Substitutions in a minibinder against an ArsR-type domain

The target, an HTH arsR-type domain-containing protein from the Patescibacteria group, presents a site where nonpolar side chains lie among charged residues and loop backbone. A binder must cover the greasy surface while compensating any polar group it takes out of water. All structures and binding outcomes here are computed, not measured.

Target sequence: MLMLKRCGVKIVDFMMTMGKFDRKDVESILDVSPATAKRLIQSLIKTRLIKQERMGSKDIFYMLNI

Starting 86-residue binder: MNKEIENIGREIKKLIVDGASEETIEEEMIKLNELVIELYKKGEISSEETRKILNGQIFLTQIYLEVDDKEAKEKKSSEVLEYVFN

This is the structural model for those sequences.
């Protein structure tokens, strides 16, 4: 319950406010390892909650699947 | 709360309790995520309700990635869904 409350306020609110994020944002907001953040991002893409976007040839970011 | 959203949430909870495959649960999660995002874009559900449901989906996903014990996984997942839909 406490973990859900913290996660609920920060991660989706961040997505809806800022519009884009990267793996480091997930690591920081959810306080998870790089490996866990990568797996979580992959799963969220698979379930169509978020999508990957590329900004230029070098930068990958994610955003709510709007 | 939207009836279709509630129906899908109940189905996910049932699938988890019944021990359905991860793939089957993920298919139902896709339905929920797409519907919630669609309704949010149309302005048919509030930002607060959208945040609650989608953060629940993220936490559920995190539980499935991090929790190995079957009973703990089912208990924590059920708690998330009760919070979101009740």
């Amino acid at each position: 319950m406490l973990m859900l409350k913290r996660c609920g306020v920060k991660i989706v609110d961040f997505m809806m406010t800022m519009g884009k994020f990267d793996r480091k944002d997930v690591e920081s907001i959810l306080d998870v390892s790089p490996a866990t953040a990568k797996r979580l991002i992959q799963s969220l893409i698979k379930t169509r909650l978020i999508k990957q976007e590329r900004m230029g040839s070098k930068d990958i970011f994610y955003m709510l699947n709007i | 709360m939207n009836k279709e959203i509630e129906n899908i949430g109940r189905e996910i909870k049932k699938l988890i309790v019944d021990g359905a495959s991860e793939e089957t649960i993920e298919e139902e999660m896709i339905k929920l995520n797409e519907l919630v995002i669609e309704l949010y874009k149309k302005g048919e559900i509030s930002s607060e309700e959208t945040r609650k449901i989608l953060n629940g989906q993220i936490f559920l996903t995190q539980i499935y990635l991090e929790v190995d014990d079957k009973e703990a996984k089912e208990k924590k997942s059920s708690e998330v869904l009760e919070y979101v839909f009740n």

Each mutant is made from the baseline, the best design so far. Residues belong to the binder unless labelled as the target's.

The first mutant changes glutamate 26 to serine in helix 2 and glutamine 62 to leucine in helix 3. Glu26 forms a salt bridge with target Lys46, and Gln62 grazes target Leu40 and its surroundings. The mutant's predicted affinity stays about level with the baseline's. Ser26 loses the bridge while Leu62 settles against target Leu40, so a loss and a gain may cancel. Neither is kept.

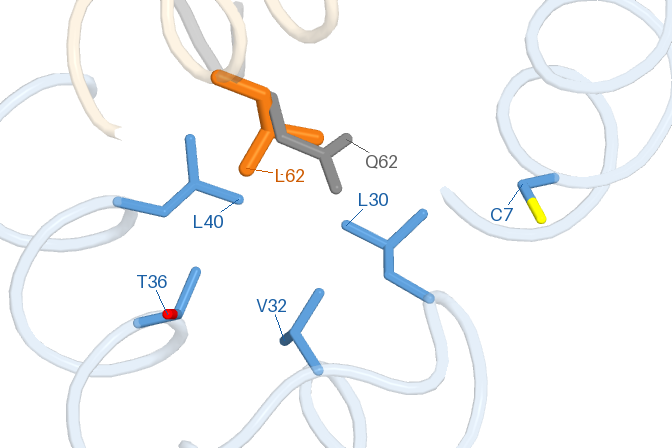
Glutamine 62 to leucine near target Leu30, Val32 and Leu40, with the old side chain gray, the new one orange and target residues blue. Only one of the repeated predictions is pictured each time, with dashes for its possible hydrogen bonds; the text counts only contacts that most of the models share.

Next come isoleucine 37 to valine in helix 2 and asparagine 55 to lysine in helix 3. Ile37 contacts target Leu49, Leu64, Asn65 and Ile66, while Asn55 hydrogen-bonds to the backbone of target Gly8 and Val12. Computationally, this mutant binds less well than the baseline. Val37 no longer reaches the leucines, and Lys55 trades the backbone bonds for contact with target Val9. Either loss could be responsible.

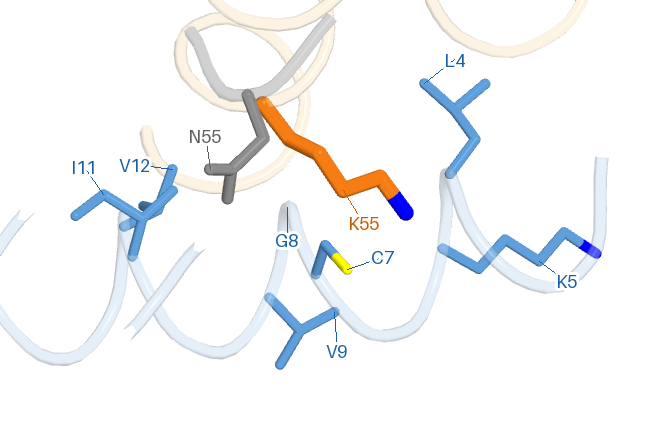
Asparagine 55 to lysine beside target Gly8, Val9 and Val12.

In helix 3, threonine 61 to valine accompanies glutamate 66 to glutamine. Thr61 rests on target Leu40 and Leu44, and Glu66 brushes target Val32 and Thr36. We'd expect binding to be far weaker than the baseline's. Local contacts hardly change, although helix 2 loses its bridge to target Lys46 and a hydrogen bond to target Thr47. The contacts do not clearly explain so large a drop.

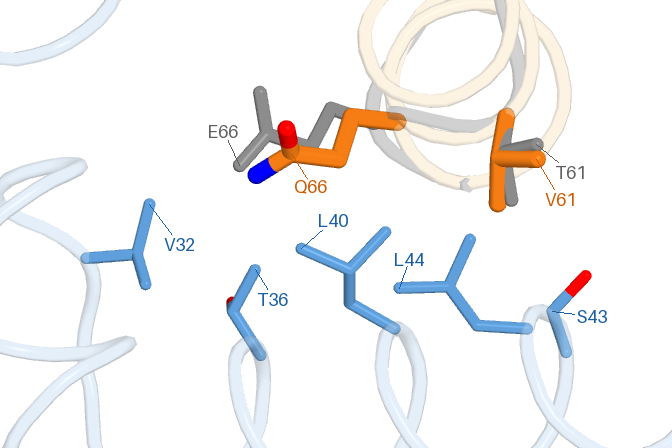
Threonine 61 to valine and glutamate 66 to glutamine, with target Thr36, Leu40 and Leu44.

Glutamate 34 to histidine alters a helix 2 residue that forms a salt bridge with target Arg48. In predicted binding, this makes the design inferior to the baseline. His34 only skims the arginine, and Asn33 loses a hydrogen bond to target Thr47. A mostly neutral imidazole probably cannot replace a carboxylate opposite that positive charge.

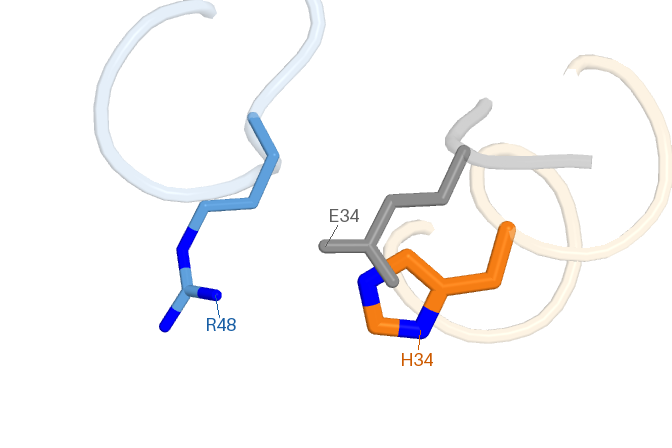
Glutamate 34 to histidine opposite target Arg48.

Arginine 51 to lysine changes a helix 3 residue that touches target Val12 and Met16 and forms a salt bridge with target Asp13. Grafting it onto the baseline is predicted to improve its grip. Lys51 still contacts target Asp13 and Met16, without the bridge. Thr50 now meets target Met16, and Asn55 exchanges a backbone bond to target Gly8 for one to target Ile11. The slimmer side chain may let its neighbors seat better. This mutant becomes the baseline.

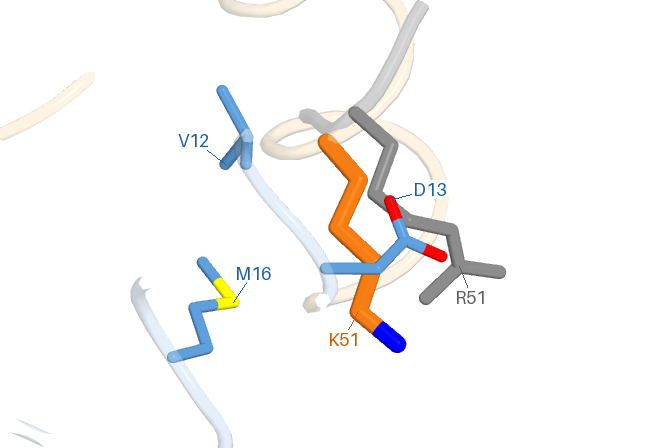
Arginine 51 to lysine with target Val12, Asp13 and Met16.

Glutamate 34 to aspartate is paired with phenylalanine 59 to glutamate in helix 3. Glu34 bridges to target Arg48, and Phe59 lies against target Leu4 and Cys7. The mutant's computed affinity rises above the baseline's. Asp34 preserves the bridge, and Glu59 forms another with target Lys10. Charge pairing may outweigh the lost aromatic packing, though neither substitution can be credited alone. Both carry forward.

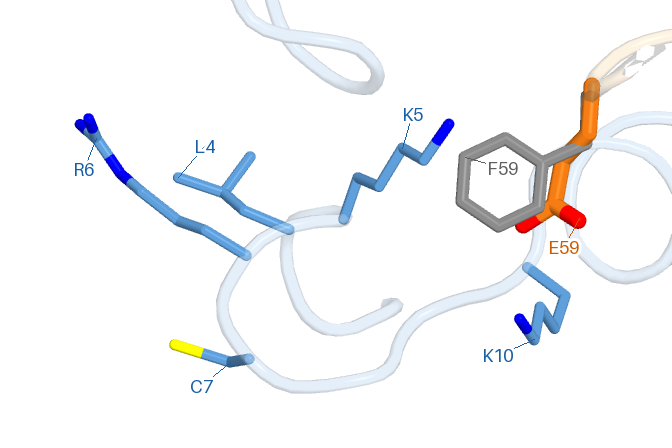
Phenylalanine 59 to glutamate near target Leu4, Cys7 and Lys10.

The next mutant takes glutamate 26 to histidine and asparagine 55 to tryptophan. Glu26 pairs with target Lys46, while Asn55 hydrogen-bonds to target Asp13 and the backbone of target Ile11 and Val12. Computationally, its binding compares unfavorably with the baseline's. His26 keeps only target Thr47, and Trp55 lies on target Gly8 and Val9 without those bonds. As with lysine, the larger residue seems unable to reproduce the small amide's geometry, though the lost bridge may contribute.

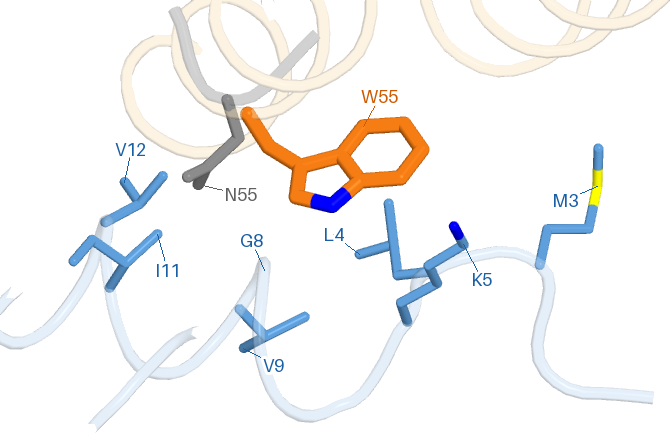
Asparagine 55 to tryptophan beside target Gly8, Val9, Ile11 and Val12.

Lysine 41 to methionine in helix 2 comes with glutamate 66 to tyrosine. Lys41 touches target Ile66, and Glu66 touches target Thr36. We'd expect weaker binding than the baseline's. Met41 holds its contact, and Tyr66 reaches target Arg39 and bonds to the backbone of target Thr36. However, helix 3 loses packing against target Met15, Met16 and Leu44, so accommodating the ring may cost more than it returns.

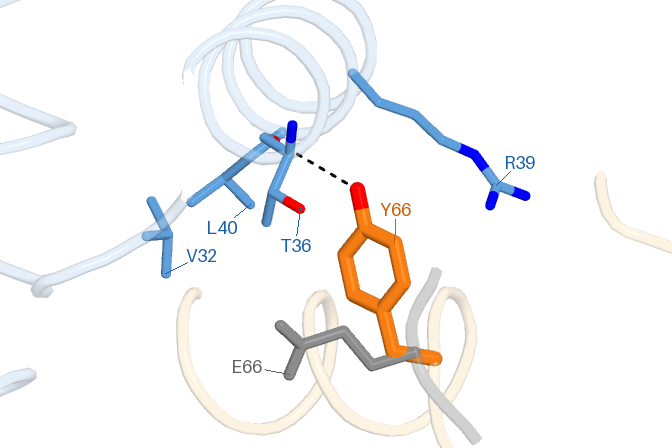
Glutamate 66 to tyrosine with target Thr36 and Arg39.

Leucine 60 to phenylalanine changes a helix 3 residue with no lasting target contact. In modelled binding, the result is inferior to the baseline. Phe60 also stays off the target, and Met29 gains contact with target Thr47. Neither explains the decline, though the ring might disturb the binder's own packing.

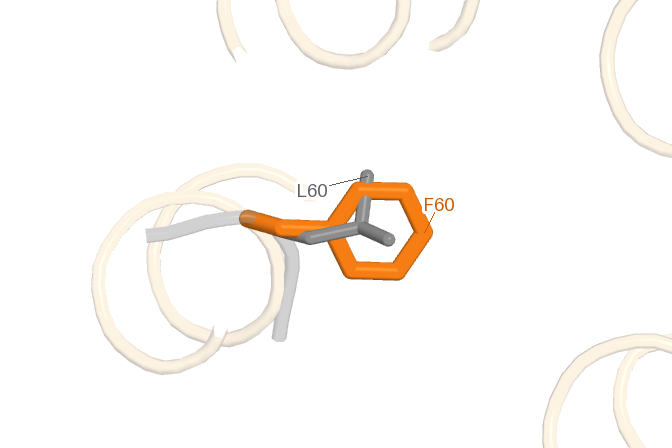
Leucine 60 to phenylalanine, with no target residue close enough to draw.

Within helix 3, threonine 50 to phenylalanine joins isoleucine 58 to glutamate. Thr50 touches target Met16, and Ile58 sits among target Ile11, Met15, Leu40, Leu44 and Leu49. Adding the pair is predicted to loosen the baseline's grip greatly. The binder shifts, with Phe50 also reaching target Leu49 and Leu64, and Glu58 bonding to the backbone of target Gly8 and Val9. Burying a carboxylate among hydrocarbons is costly and plausibly drives the move, although Phe50 may share the blame.

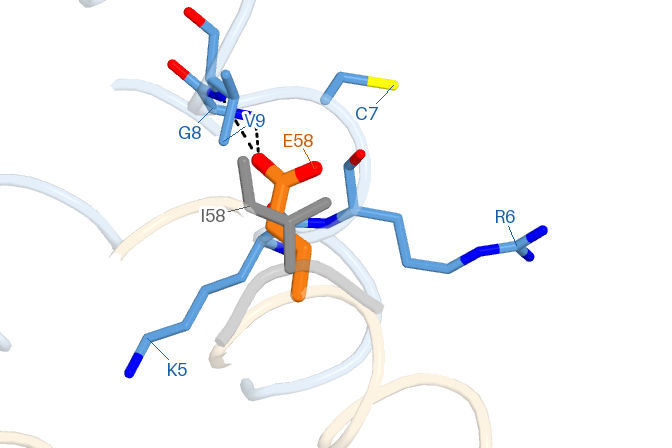
Isoleucine 58 to glutamate near target Lys5, Arg6, Gly8 and Val9, with the old binder laid onto the new pose.

Within helix 2, isoleucine 30 to glutamine joins tyrosine 40 to leucine. Ile30 contacts target Thr47, and Tyr40 spans target Met16 and Ile66. Predicted affinity sinks far below the baseline's. Gln30 adds hydrogen bonds to target Arg48 and the backbone of target Lys46, but Leu40 scarcely reaches target Ile66, and Ile37 and Lys41 lose contacts nearby. The new bonds apparently cannot repay the lost packing around the target's C-terminus.

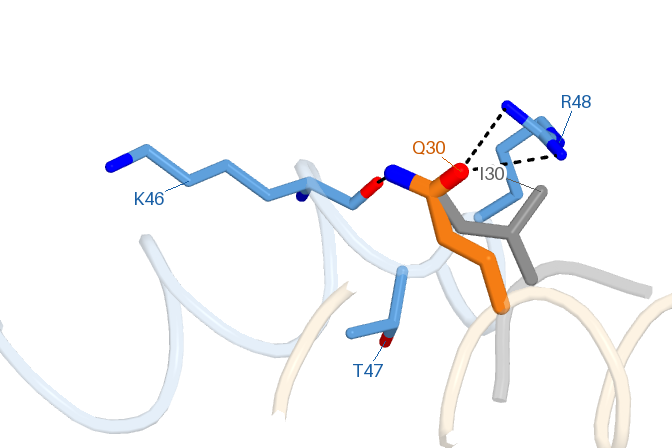
Isoleucine 30 to glutamine with target Lys46, Thr47 and Arg48.

Lysine 13 to alanine trims a helix 1 residue that has no persistent target contact. Computationally, the mutant binds comparably to the baseline. Contacts shift elsewhere, but Ala13 likewise stays clear of the target, which probably explains the indifference. It is not kept.

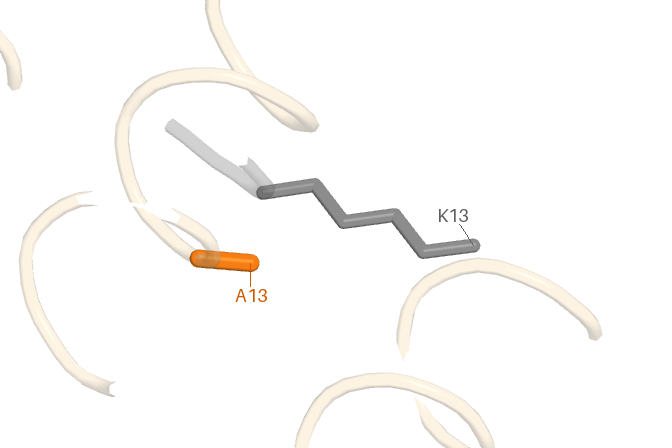
Lysine 13 to alanine, with the old binder laid onto the new pose and no target residue close enough to draw.

Leucine 54 to isoleucine and glutamine 57 to phenylalanine both fall in helix 3. Leu54 contacts target Val12 and Leu49, and Gln57 grazes the latter. We'd expect binding to be much weaker than the baseline's. Ile54 keeps the same partners and Phe57 covers target Leu44, Thr47 and Leu49, yet Tyr40 and Thr50 leave target Met16. The added bulk or altered branching may prop the interface open.

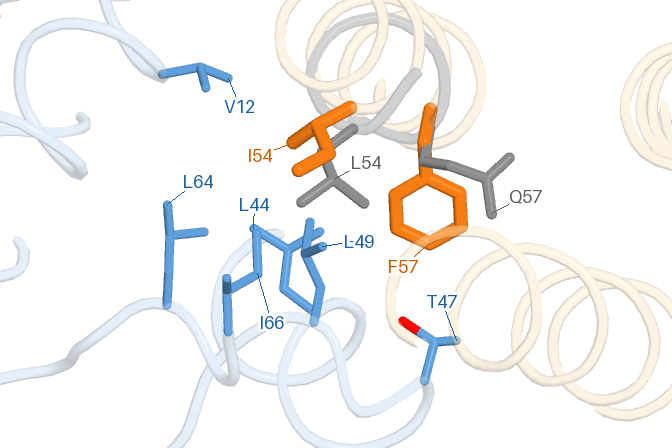
Leucine 54 to isoleucine and glutamine 57 to phenylalanine, with target Val12, Leu44, Thr47 and Leu49.

Lysine 51 to arginine, a reversion, is combined with leucine 65 to serine in helix 3. Lys51 touches target Asp13 and Met16, and Leu65 rests on target Arg39 and Leu40. In predicted binding, the pair makes the design far inferior to the baseline. Arg51 recovers its salt bridge, but Thr50 leaves target Met16 and Asn55 loses its bond to target Asp13. Ser65 only brushes target Arg39. Undoing an earlier gain and removing nonpolar packing probably both contribute.

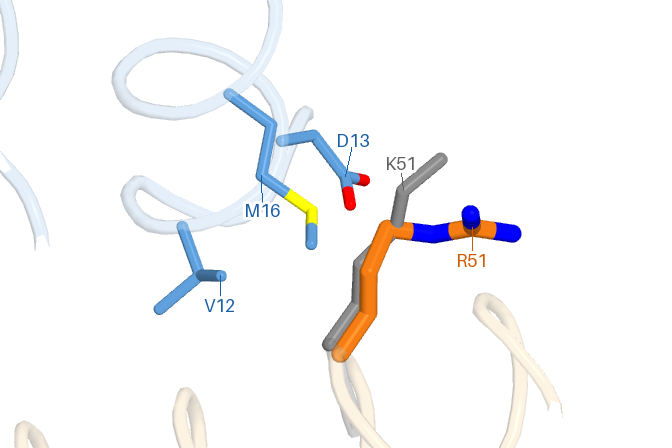
Lysine 51 to arginine with target Val12, Asp13 and Met16.

Isoleucine 30 to threonine accompanies glutamine 62 to isoleucine. Ile30 touches target Thr47, while Gln62 skims target Leu30, Val32 and Leu40. Grafting them onto the baseline leaves its modelled grip about unchanged. Thr30 keeps its partner and Ile62 meets target Leu40, but lost contacts with target Met15 and Met16 may offset any gain. The baseline stands.

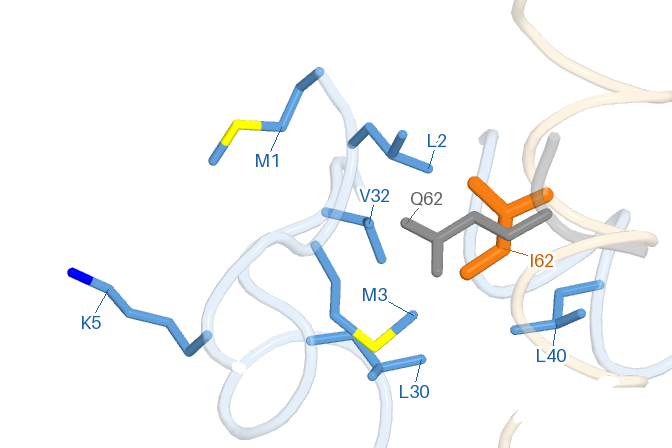
Glutamine 62 to isoleucine near target Leu30, Val32 and Leu40.

Another mutant takes isoleucine 30 to alanine and isoleucine 58 to valine. Ile30 lies on target Thr47, and Ile58 occupies the nonpolar patch around target Ile11 and Leu44. Predicted affinity rises above the baseline's. Ala30 still touches target Thr47, while Val58 retains only target Ile11 and Leu44. Reduced contact does not itself explain a gain, but one or both smaller side chains may relieve crowding. Both are kept.

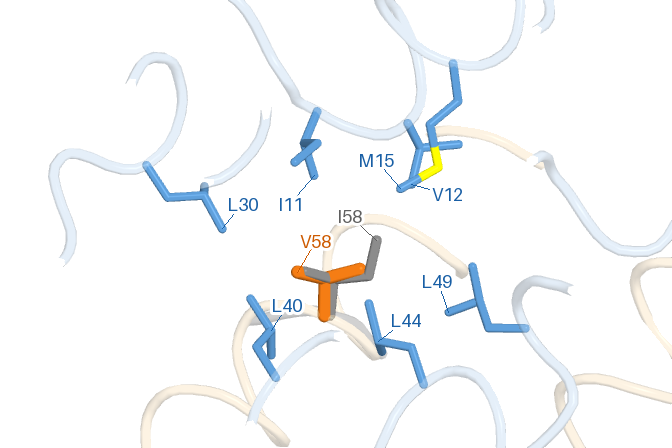
Isoleucine 58 to valine among target Ile11, Met15, Leu40, Leu44 and Leu49.

Serine 47 to lysine in helix 3 comes with lysine 76 to tyrosine in helix 4. Ser47 grazes target Met16, and Lys76 grazes target Leu2. Computationally, the mutant binds less favorably than the baseline. Lys47 now lies on target Met16 while Tyr40 and Thr50 lose it, and Tyr76 finds no stable target partner. The lysine may displace better-placed neighbors, though its effect is not isolated.

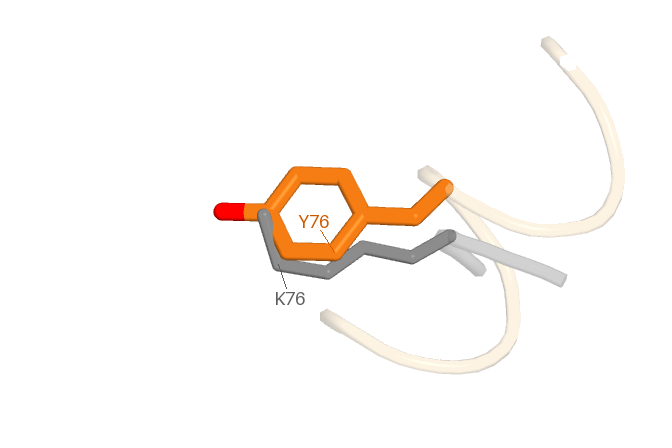
Lysine 76 to tyrosine, with no target residue close enough to draw.

The best design overall carries isoleucine 30 to alanine, glutamate 34 to aspartate, arginine 51 to lysine, isoleucine 58 to valine and phenylalanine 59 to glutamate. It is predicted to bind far better than the start, and its interface is modelled with confidence.

Final sequence: MNKEIENIGREIKKLIVDGASEETIEEEMAKLNDLVIELYKKGEISSEETKKILNGQVELTQIYLEVDDKEAKEKKSSEVLEYVFN

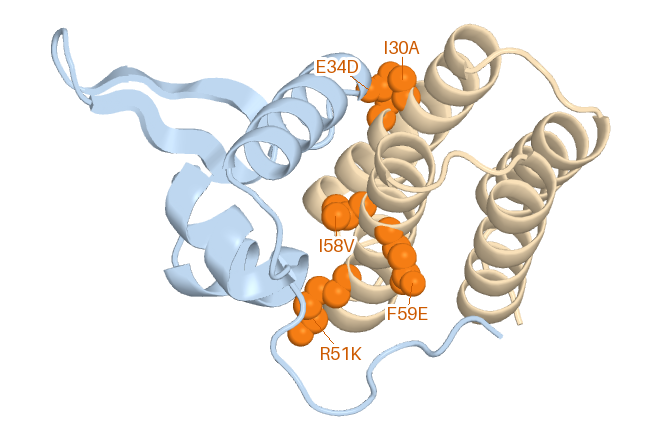
The final complex, with the target pale blue, the binder pale orange and side chains that differ from the start as orange spheres.

The predictions favor an interface carried by helices 2 and 3. Along helix 3, they favor modest side chains against the target's nonpolar surface: Leu54 on target Val12 and Leu49, Val58 on target Ile11 and Leu44, and Thr61 and Leu65 around target Leu40. Tyr40 and Thr50 cover target Met16, while Ile37 and Lys41 meet the target's C-terminus. Position 30 needs no more than alanine.

Among polar residues, they favor an acid at 34 facing target Arg48, a small amide at 55 for the backbone of target Ile11 and Val12, and lysine over arginine at 51. The best design also retains Asn33 bonded to target Thr47 and Glu26 paired with target Lys46. Glutamate is acceptable at 59, although its bridge to target Lys10 is not among the final contacts.

The predictions disfavor charge at 58, large residues at 55, shortening Tyr40 or Leu65, and new aromatic rings at 57, 60 or 66, though all of these except the ring at 60 are inferred from paired substitutions. Overall they favor preserving the fit of both helices over adding contacts at any single position.